Nanobody recognition of ribosomal protein bS6

The target was small ribosomal subunit protein bS6 from Spirochaetota: MRTYEFVSIFNTKEDNYAVGLKAVKELLQKHGVEISSEEDMSDRQLAYPVKKEERGHYHLFVIKAAPESLVKIDEDLKLTPSVLKYLFVKQEK

The starting binder was a 115-residue nanobody: QLQLVESGGGLVQAGGSMRLSCAASRNIGDEIVGWHRQAPGKQRELVAKIFDGKTTYADSVKGRFTISRDNTKNTVYLQMNSLKVEDTAVYYCAAFDFDKPKRYWGQGTQVTVSS

The site lay mainly on the target's strands, where V7, M41, Y58, L60 and L87 offered hydrophobic surface, E5 and E39 negative charge, and R44 positive charge. All structures and outcomes were computed, and none was confirmed by experiment. Numbering runs sequentially along each chain, without an antibody scheme. Swapped residues always belong to the binder, and the residues they touch to the target. Each trial began from the working design, the best so far.

Trial 1 made F51Q + P101Q + R103K. In CDR2, F51 had rested against target S42. In CDR3, P101 had touched V7, Y58 and L87, while R103 lay against L60 and formed salt bridges with E5 and E39. By the model's reckoning, the variant was a far weaker binder than the start. No reliable pose emerged, though glutamine may have been too polar for the patch, and lysine less able to span two carboxylates.

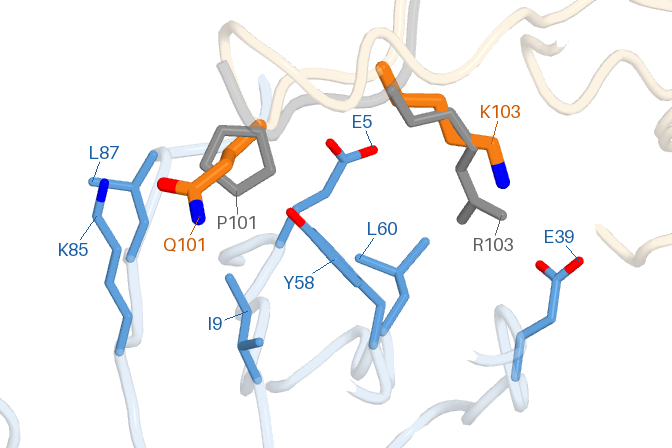
P101Q and R103K near target E5, E39, Y58 and L87, with old side chains gray, new ones orange and target residues blue. Only one of the repeated predictions is pictured each time, with dashes for its possible hydrogen bonds; the description keeps to bonds found in a majority of the models.

Trial 2 made I32V + F98Y + P101M. I32 in CDR1 had touched target M41, F98 in CDR3 had met R44 and Y58, and P101 had met V7, Y58 and L87. The swaps were predicted to make the nanobody bind better, and all three entered the working design. V32 kept its contact, Y98 added a hydrogen bond to the M41 backbone, and M101 stretched across V7, I9, K85, Y86 and L87. Binder D30 also gained a salt bridge with R44. Methionine's flexible reach plausibly helped, though no swap was isolated.

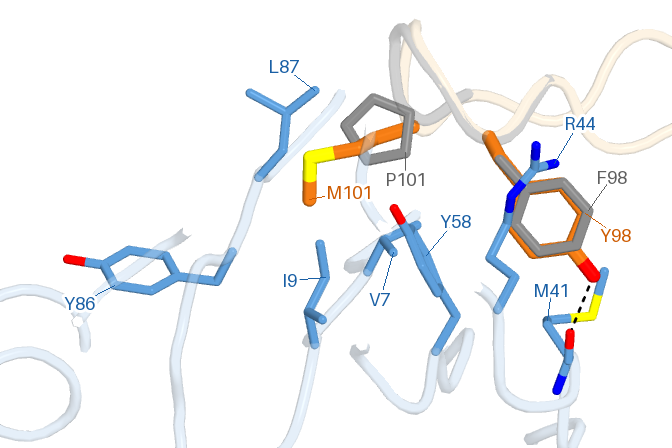
P101M and F98Y near target V7, I9, M41, R44 and L87.

Trial 3 made D30E + F96Y + M101F. D30 in CDR1 had paired with target R44, F96 in CDR3 had nestled among V7, M41, Y58 and L60, and M101 had covered the patch around I9. The swaps likely made a far looser binder. Y96 lost V7 and Y58, while F101 gained Y58 but lost V7 and Y86. Binder E31 took over R44 from position 30, and R103 lost its E5 salt bridge and L60 contact. The bulkier side chains may have unseated CDR3.

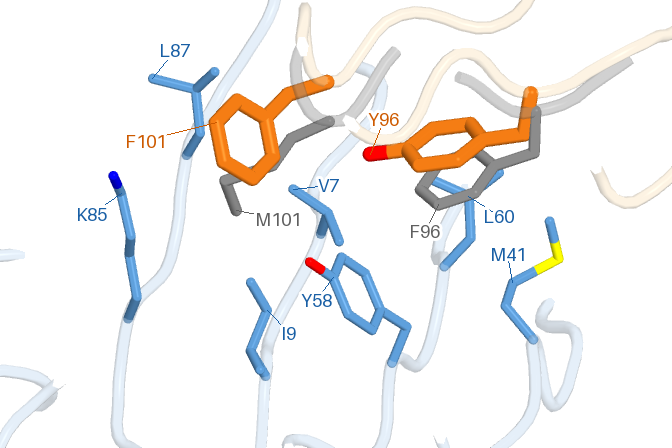
M101F and F96Y near target V7, I9, M41, Y58 and L60.

Trial 4 made F51W + F96Y + D99L. F51 had touched target S42, F96 the hydrophobic cluster around M41, and D99 in CDR3 had only grazed A47. The computed verdict was greatly reduced binding. The complex could not be placed reliably, but the recurrence of F96Y suggested that a hydroxyl suited that cluster poorly.

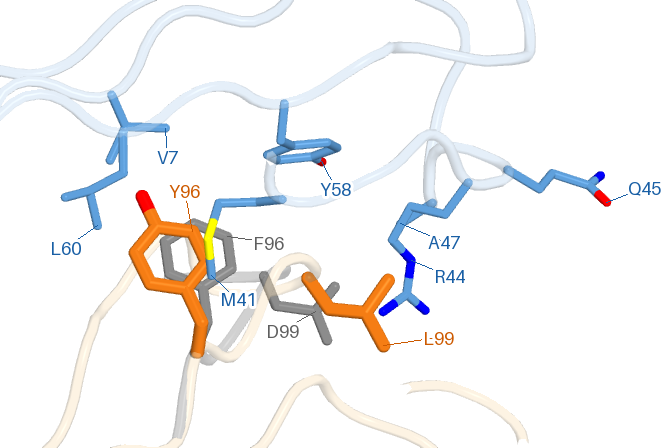
F96Y and D99L, overlaid on the earlier pose, near target M41, A47 and Y58.

Trial 5 made F96P + K102Q + R103L, all in CDR3. F96 had filled the target's M41 cluster, K102 had brushed V89, and R103 had bridged E5 and E39. In the model, this rendered the binder far less sticky. Its position was uncertain, and losing both an aromatic ring and the bridging charge was a plausible cause.

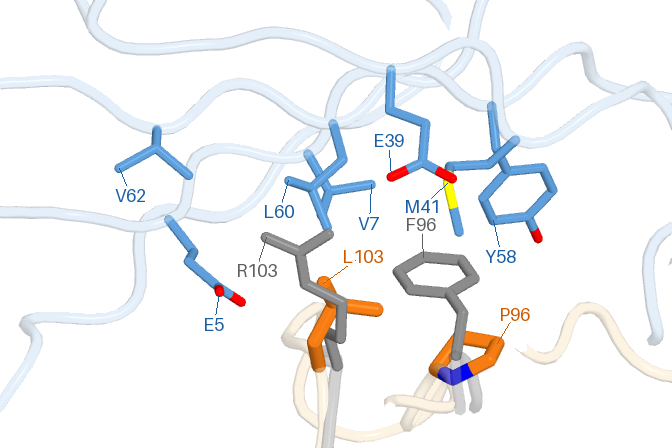
R103L and F96P, overlaid on the earlier pose, near target E5, E39 and M41.

Trial 6 made Y98A + M101D + R103K. Y98 had engaged target M41, R44 and Y58, M101 the I9 patch, and R103 both glutamates. The variant performed far worse than the working design in prediction. No dependable contacts could be read, but alanine removed a ring, and aspartate would be costly to bury on a largely nonpolar surface.

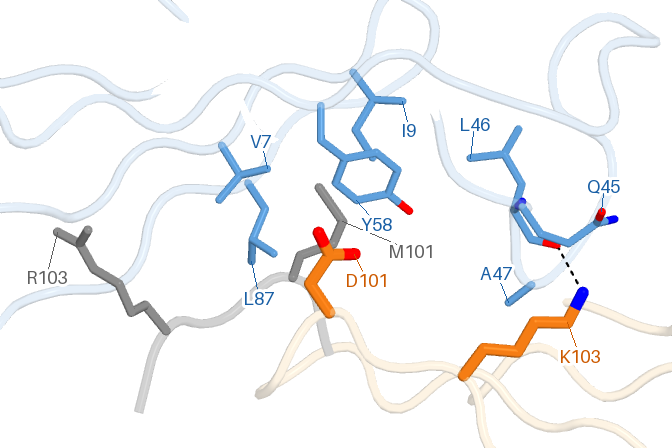
M101D and R103K with target V7, I9, Y58 and L87.

Trial 7 made K49L + F51V + Y98R. K49 in CDR2 had formed a salt bridge with target E39 and a hydrogen bond to the D40 backbone. F51 had touched S42, and Y98 had engaged M41, R44 and Y58. The model reckoned the variant a weaker binder. L49 scarcely reached E39, and V51 shifted to M41. R98 bonded to the Q45 backbone but brought positive charge beside R44. That repulsion and the lost lysine contacts probably outweighed the gains, which included a backbone hydrogen bond between binder D30 and R44.

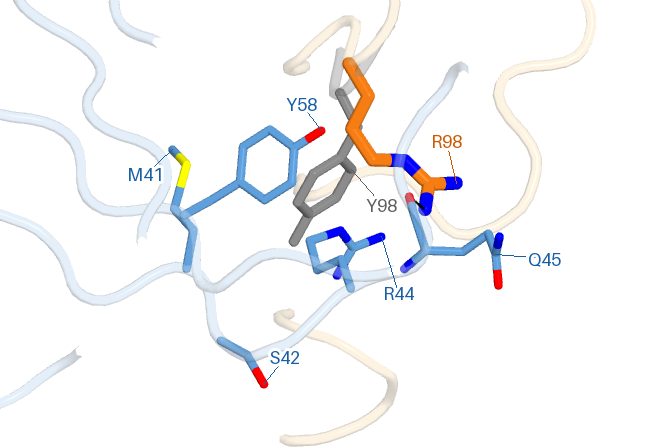
Y98R near target M41, R44, Q45 and Y58.

Trial 8 made V32A + F96Y + R103P. V32 and F96 had both touched target M41, and R103 had held E5, E39 and L60. The swaps were predicted to make the nanobody bind far worse. No trustworthy arrangement was found. Proline removed the charge and may also have distorted CDR3.

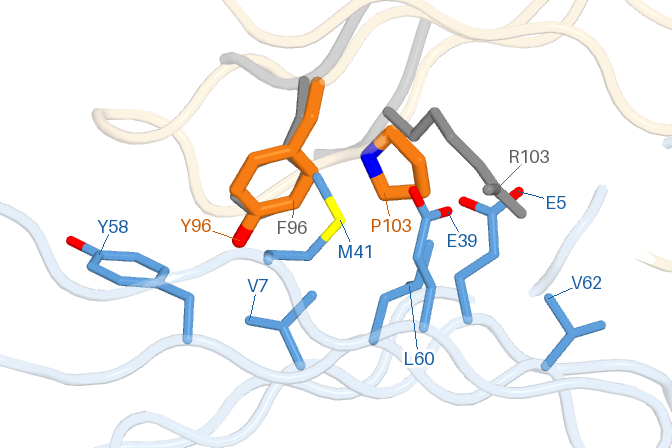
F96Y and R103P near target E5, E39, M41 and L60.

Trial 9 made V32I + F96P + R103Y, again replacing two partners of target M41 and the arginine between E5 and E39. The result was likely a much looser binder, and its pose was unresolved. Isoleucine had been accommodated in the starting design, so suspicion fell on the CDR3 swaps.

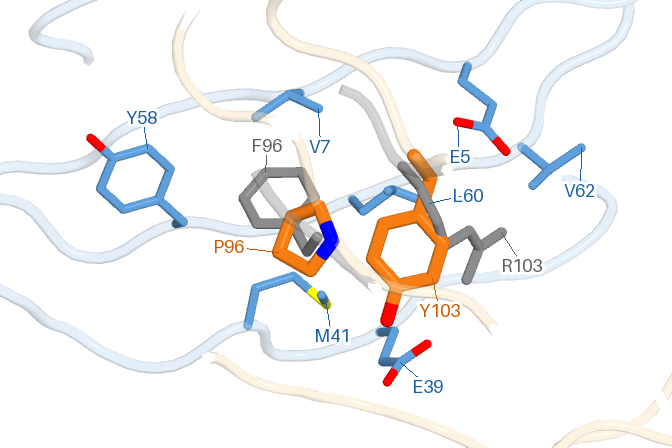
R103Y and F96P, overlaid on the earlier pose, near target E5, E39 and Y58.

Trial 10 made V32F + F96Y + Y98P. All three old residues had contacted target M41, and the two rings had also met Y58. The predicted verdict was sharply reduced binding. Without a credible pose, crowding around M41 and a kinked loop remained only possible explanations.

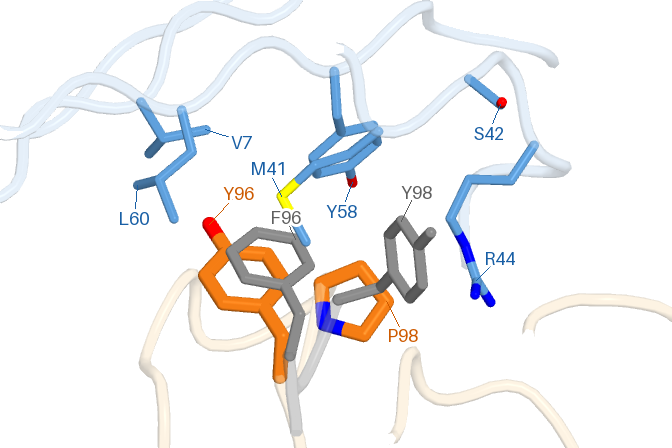
F96Y and Y98P near target M41, R44 and Y58.

Trial 11 made D30N + F51W. D30 had paired with target R44, and F51 had leaned on S42. As modelled, the binder was left about as sticky as before, and the working design stood. N30 only skimmed R44, but binder E31 took up the salt bridge, and W51 added a hydrogen bond to S42. This part of the interface seemed tolerant, although opposing effects could have cancelled.

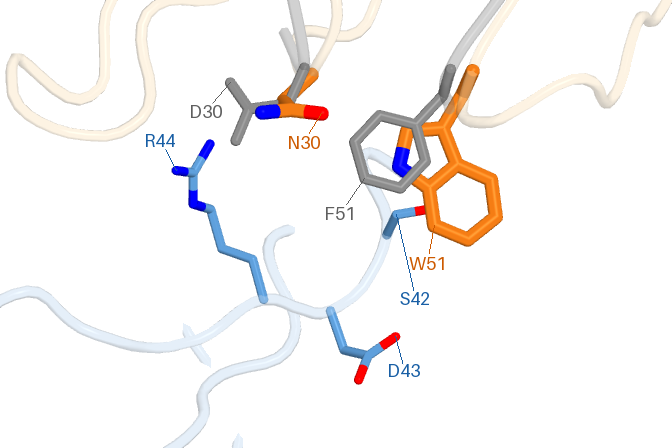
F51W and D30N near target S42, D43 and R44.

Trial 12 made F96I + Y98N. F96 had occupied the target's M41 cluster, and Y98 had lain against R44 and Y58. In the computation, the variant performed far worse. It had no convincing pose, perhaps because smaller side chains could not replace the broad faces of two rings.

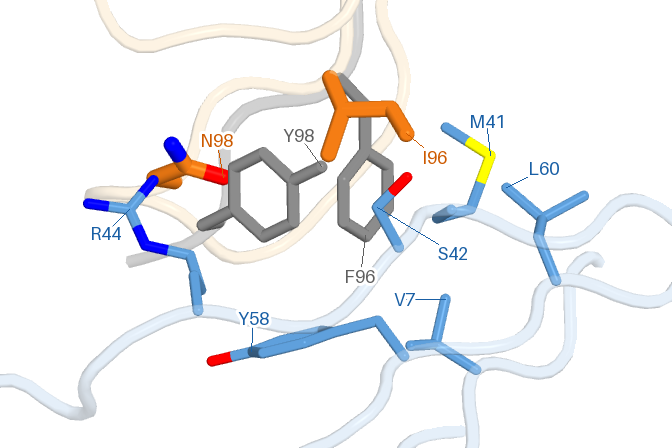
Y98N and F96I, overlaid on the earlier pose, near target M41, R44 and Y58.

Trial 13 made V32Y + K49H + R103T. V32 had touched target M41, while K49 and R103 had both paired with E39. By the model's estimate, this was a far weaker binder. The geometry was uncertain, but threonine and a mostly neutral histidine would leave the target's glutamates without their positive partners.

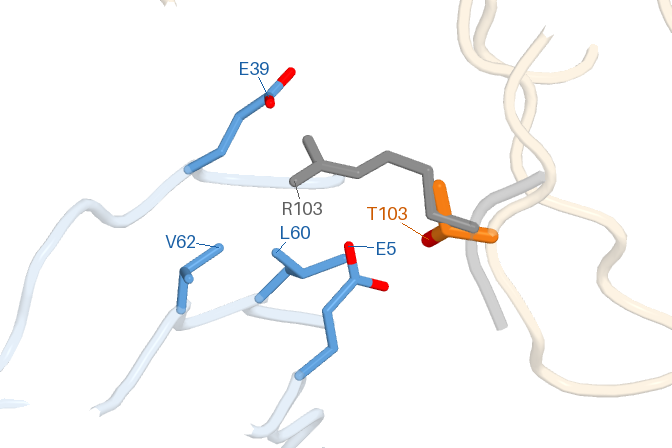
R103T, overlaid on the earlier pose, near target E5, E39 and L60.

Trial 14 made D30N + K49R + Y98F. D30 had paired with target R44, K49 had held E39 and the D40 backbone, and Y98 had bonded to the M41 backbone. The prediction had the nanobody binding far worse. N30 lost steady contact, R49 kept D40 but lost E39, and F98 still lay on R44 and Y58 without the hydrogen bond. Since D30N had been tolerated in trial 11, the lost E39 bridge was a plausible cause, with the hydroxyl's share unresolved.

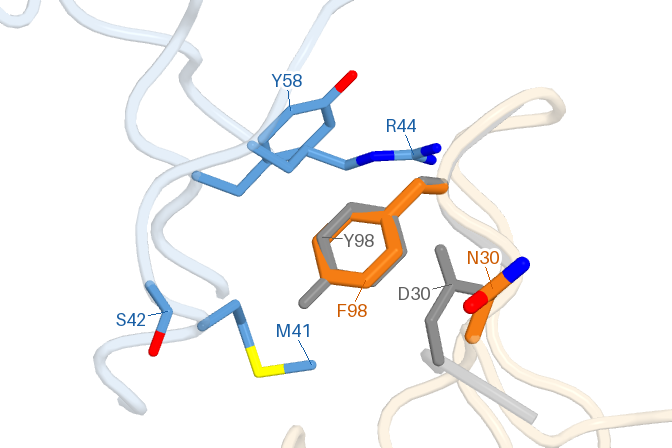
Y98F and D30N near target M41, R44 and Y58.

Trial 15 made K49R + F96Y + M101T. K49 had held target E39 and D40, F96 the M41 cluster, and M101 the I9 patch. These swaps likely loosened binding greatly. No firm pose resulted. Two had already appeared in poorly rated variants, and threonine probably lacked methionine's reach.

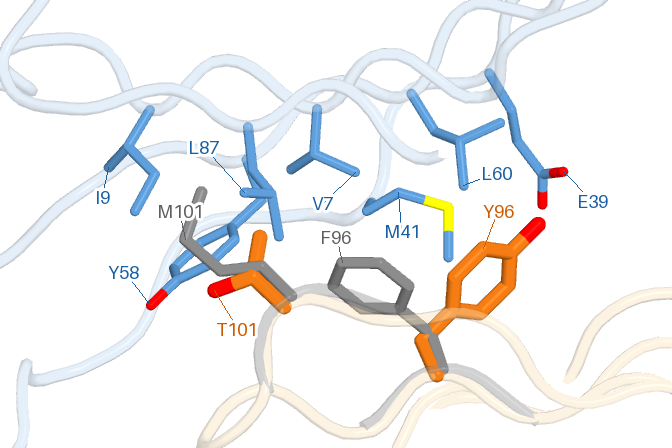
F96Y and M101T, overlaid on the earlier pose, near target V7, I9 and M41.

Trial 16 made G29A + Y98F. G29 in CDR1 had no lasting target contact, while Y98 had engaged the M41 backbone, R44 and Y58. The computed verdict was improved binding, and both swaps joined the working design. F98 kept the packing but lost the hydrogen bond, and the salt bridge to R44 passed from binder D30 to D99. The contacts did not explain the gain. A29, still without a steady partner, may have stiffened its loop.

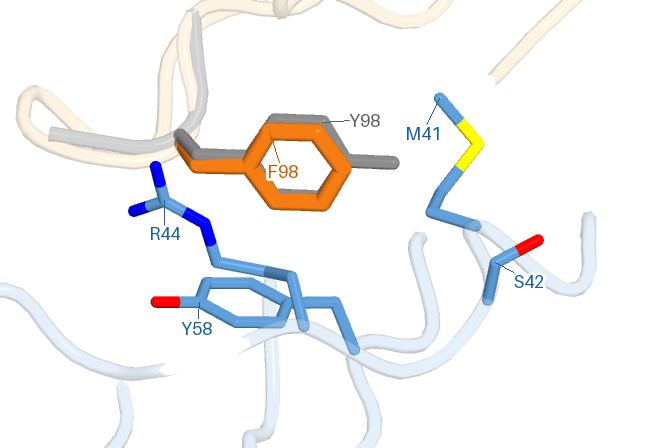
Y98F near target M41, S42, R44 and Y58.

Trial 17 made V32W + F96M + R103F. V32 had touched target M41, F96 the surrounding cluster, and R103 had held E5, E39 and L60. The swaps rendered the modelled binder far less sticky. W32 reached E39, M96 kept only V7 and M41, and F103 lay on M41 and L60 without salt bridges. Binder W105 gained a hydrogen bond to E5, while D99 lost its bridge to R44. The new packing apparently could not repay the lost ring contacts and charge pairs.

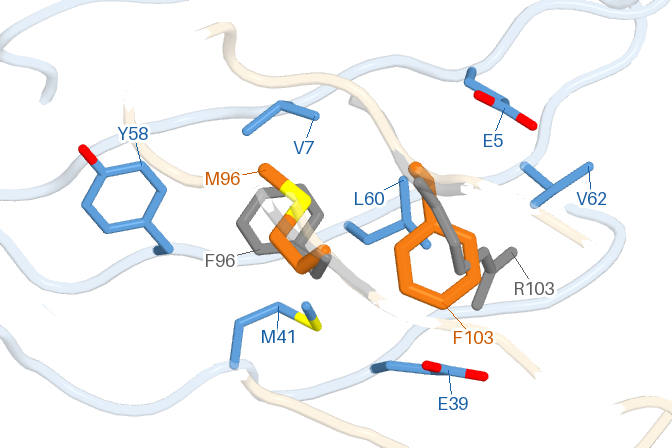
F96M and R103F near target E5, E39, M41 and L60.

Trial 18 made F51Y + D97I + F98Y. F51 had touched target S42, D97 in CDR3 had no steady partner, and F98 had met R44 and Y58. The variant performed better in prediction and became the working design. Both tyrosines kept their packing and added backbone hydrogen bonds, Y51 to D43 and Y98 to M41. Binder E31 replaced D99 opposite R44. The added bonds may have helped, as might an indirect effect of I97, which made no steady contact.

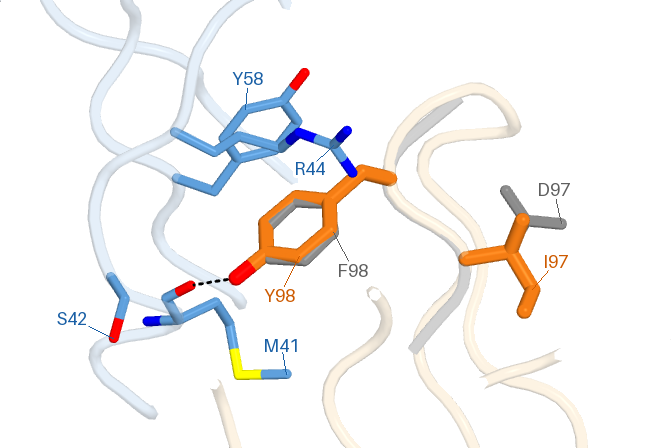
F98Y and D97I near target M41, R44 and Y58.

Trial 19 made Y51F + Y98F + M101P. The tyrosines had bonded to the target backbone at D43 and M41, and M101 had covered the I9 patch. By the model's reckoning, the variant was a weaker binder. Both hydrogen bonds vanished, P101 gained Y58 but gave up I9, K85 and Y86, and the R44 bridge returned to binder D99. Because Y98F had been part of an earlier gain, the other two swaps seemed likelier causes.

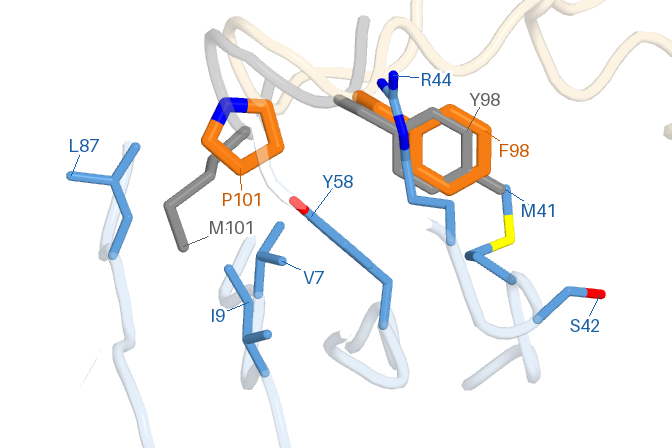
M101P and Y98F near target V7, I9, M41, Y58 and L87.

The best design came from trial 18, carried G29A + I32V + F51Y + D97I + F98Y + P101M, and was predicted to bind far better than the start, with a confidently modelled interface: QLQLVESGGGLVQAGGSMRLSCAASRNIADEVVGWHRQAPGKQRELVAKIYDGKTTYADSVKGRFTISRDNTKNTVYLQMNSLKVEDTAVYYCAAFIYDKMKRYWGQGTQVTVSS

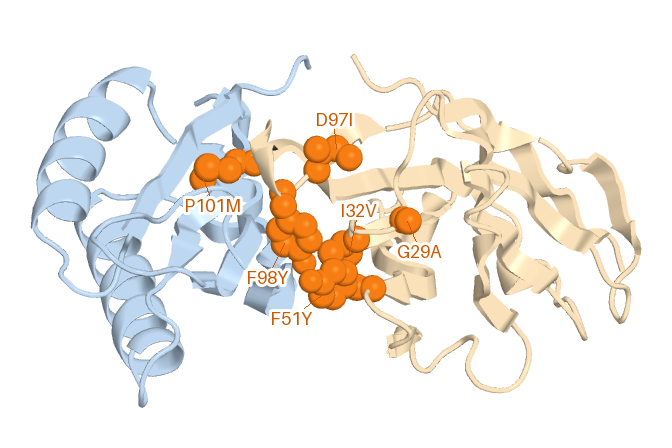
The whole final complex, with the target pale blue, the binder pale orange and side chains that differ from the start as orange spheres.

The predictions favored a binder with hydrophobic packing supported by specific charge pairs. They favored phenylalanine at binder position 96 against target V7, M41 and Y58, and flexible methionine at 101 across V7, I9 and K85 to L87. Arginine at 103 served target E5 and E39, and lysine at 49 served E39 and the D40 backbone. Around these, the best design placed a small aliphatic residue at 32 and aromatic rings at 51 and 98, where tyrosine could bond to the target backbone, although phenylalanine also served at 98. Target R44 accepted an acidic partner from binder position 30, 31 or 99.

The predictions disfavored every variant that replaced binder F96, R103 or K49, even conservatively. They also went against short or polar residues and phenylalanine at 101, nonaromatic residues at 98, and large rings at 32. Because swaps always came in groups, each of these preferences remained an inference from combinations.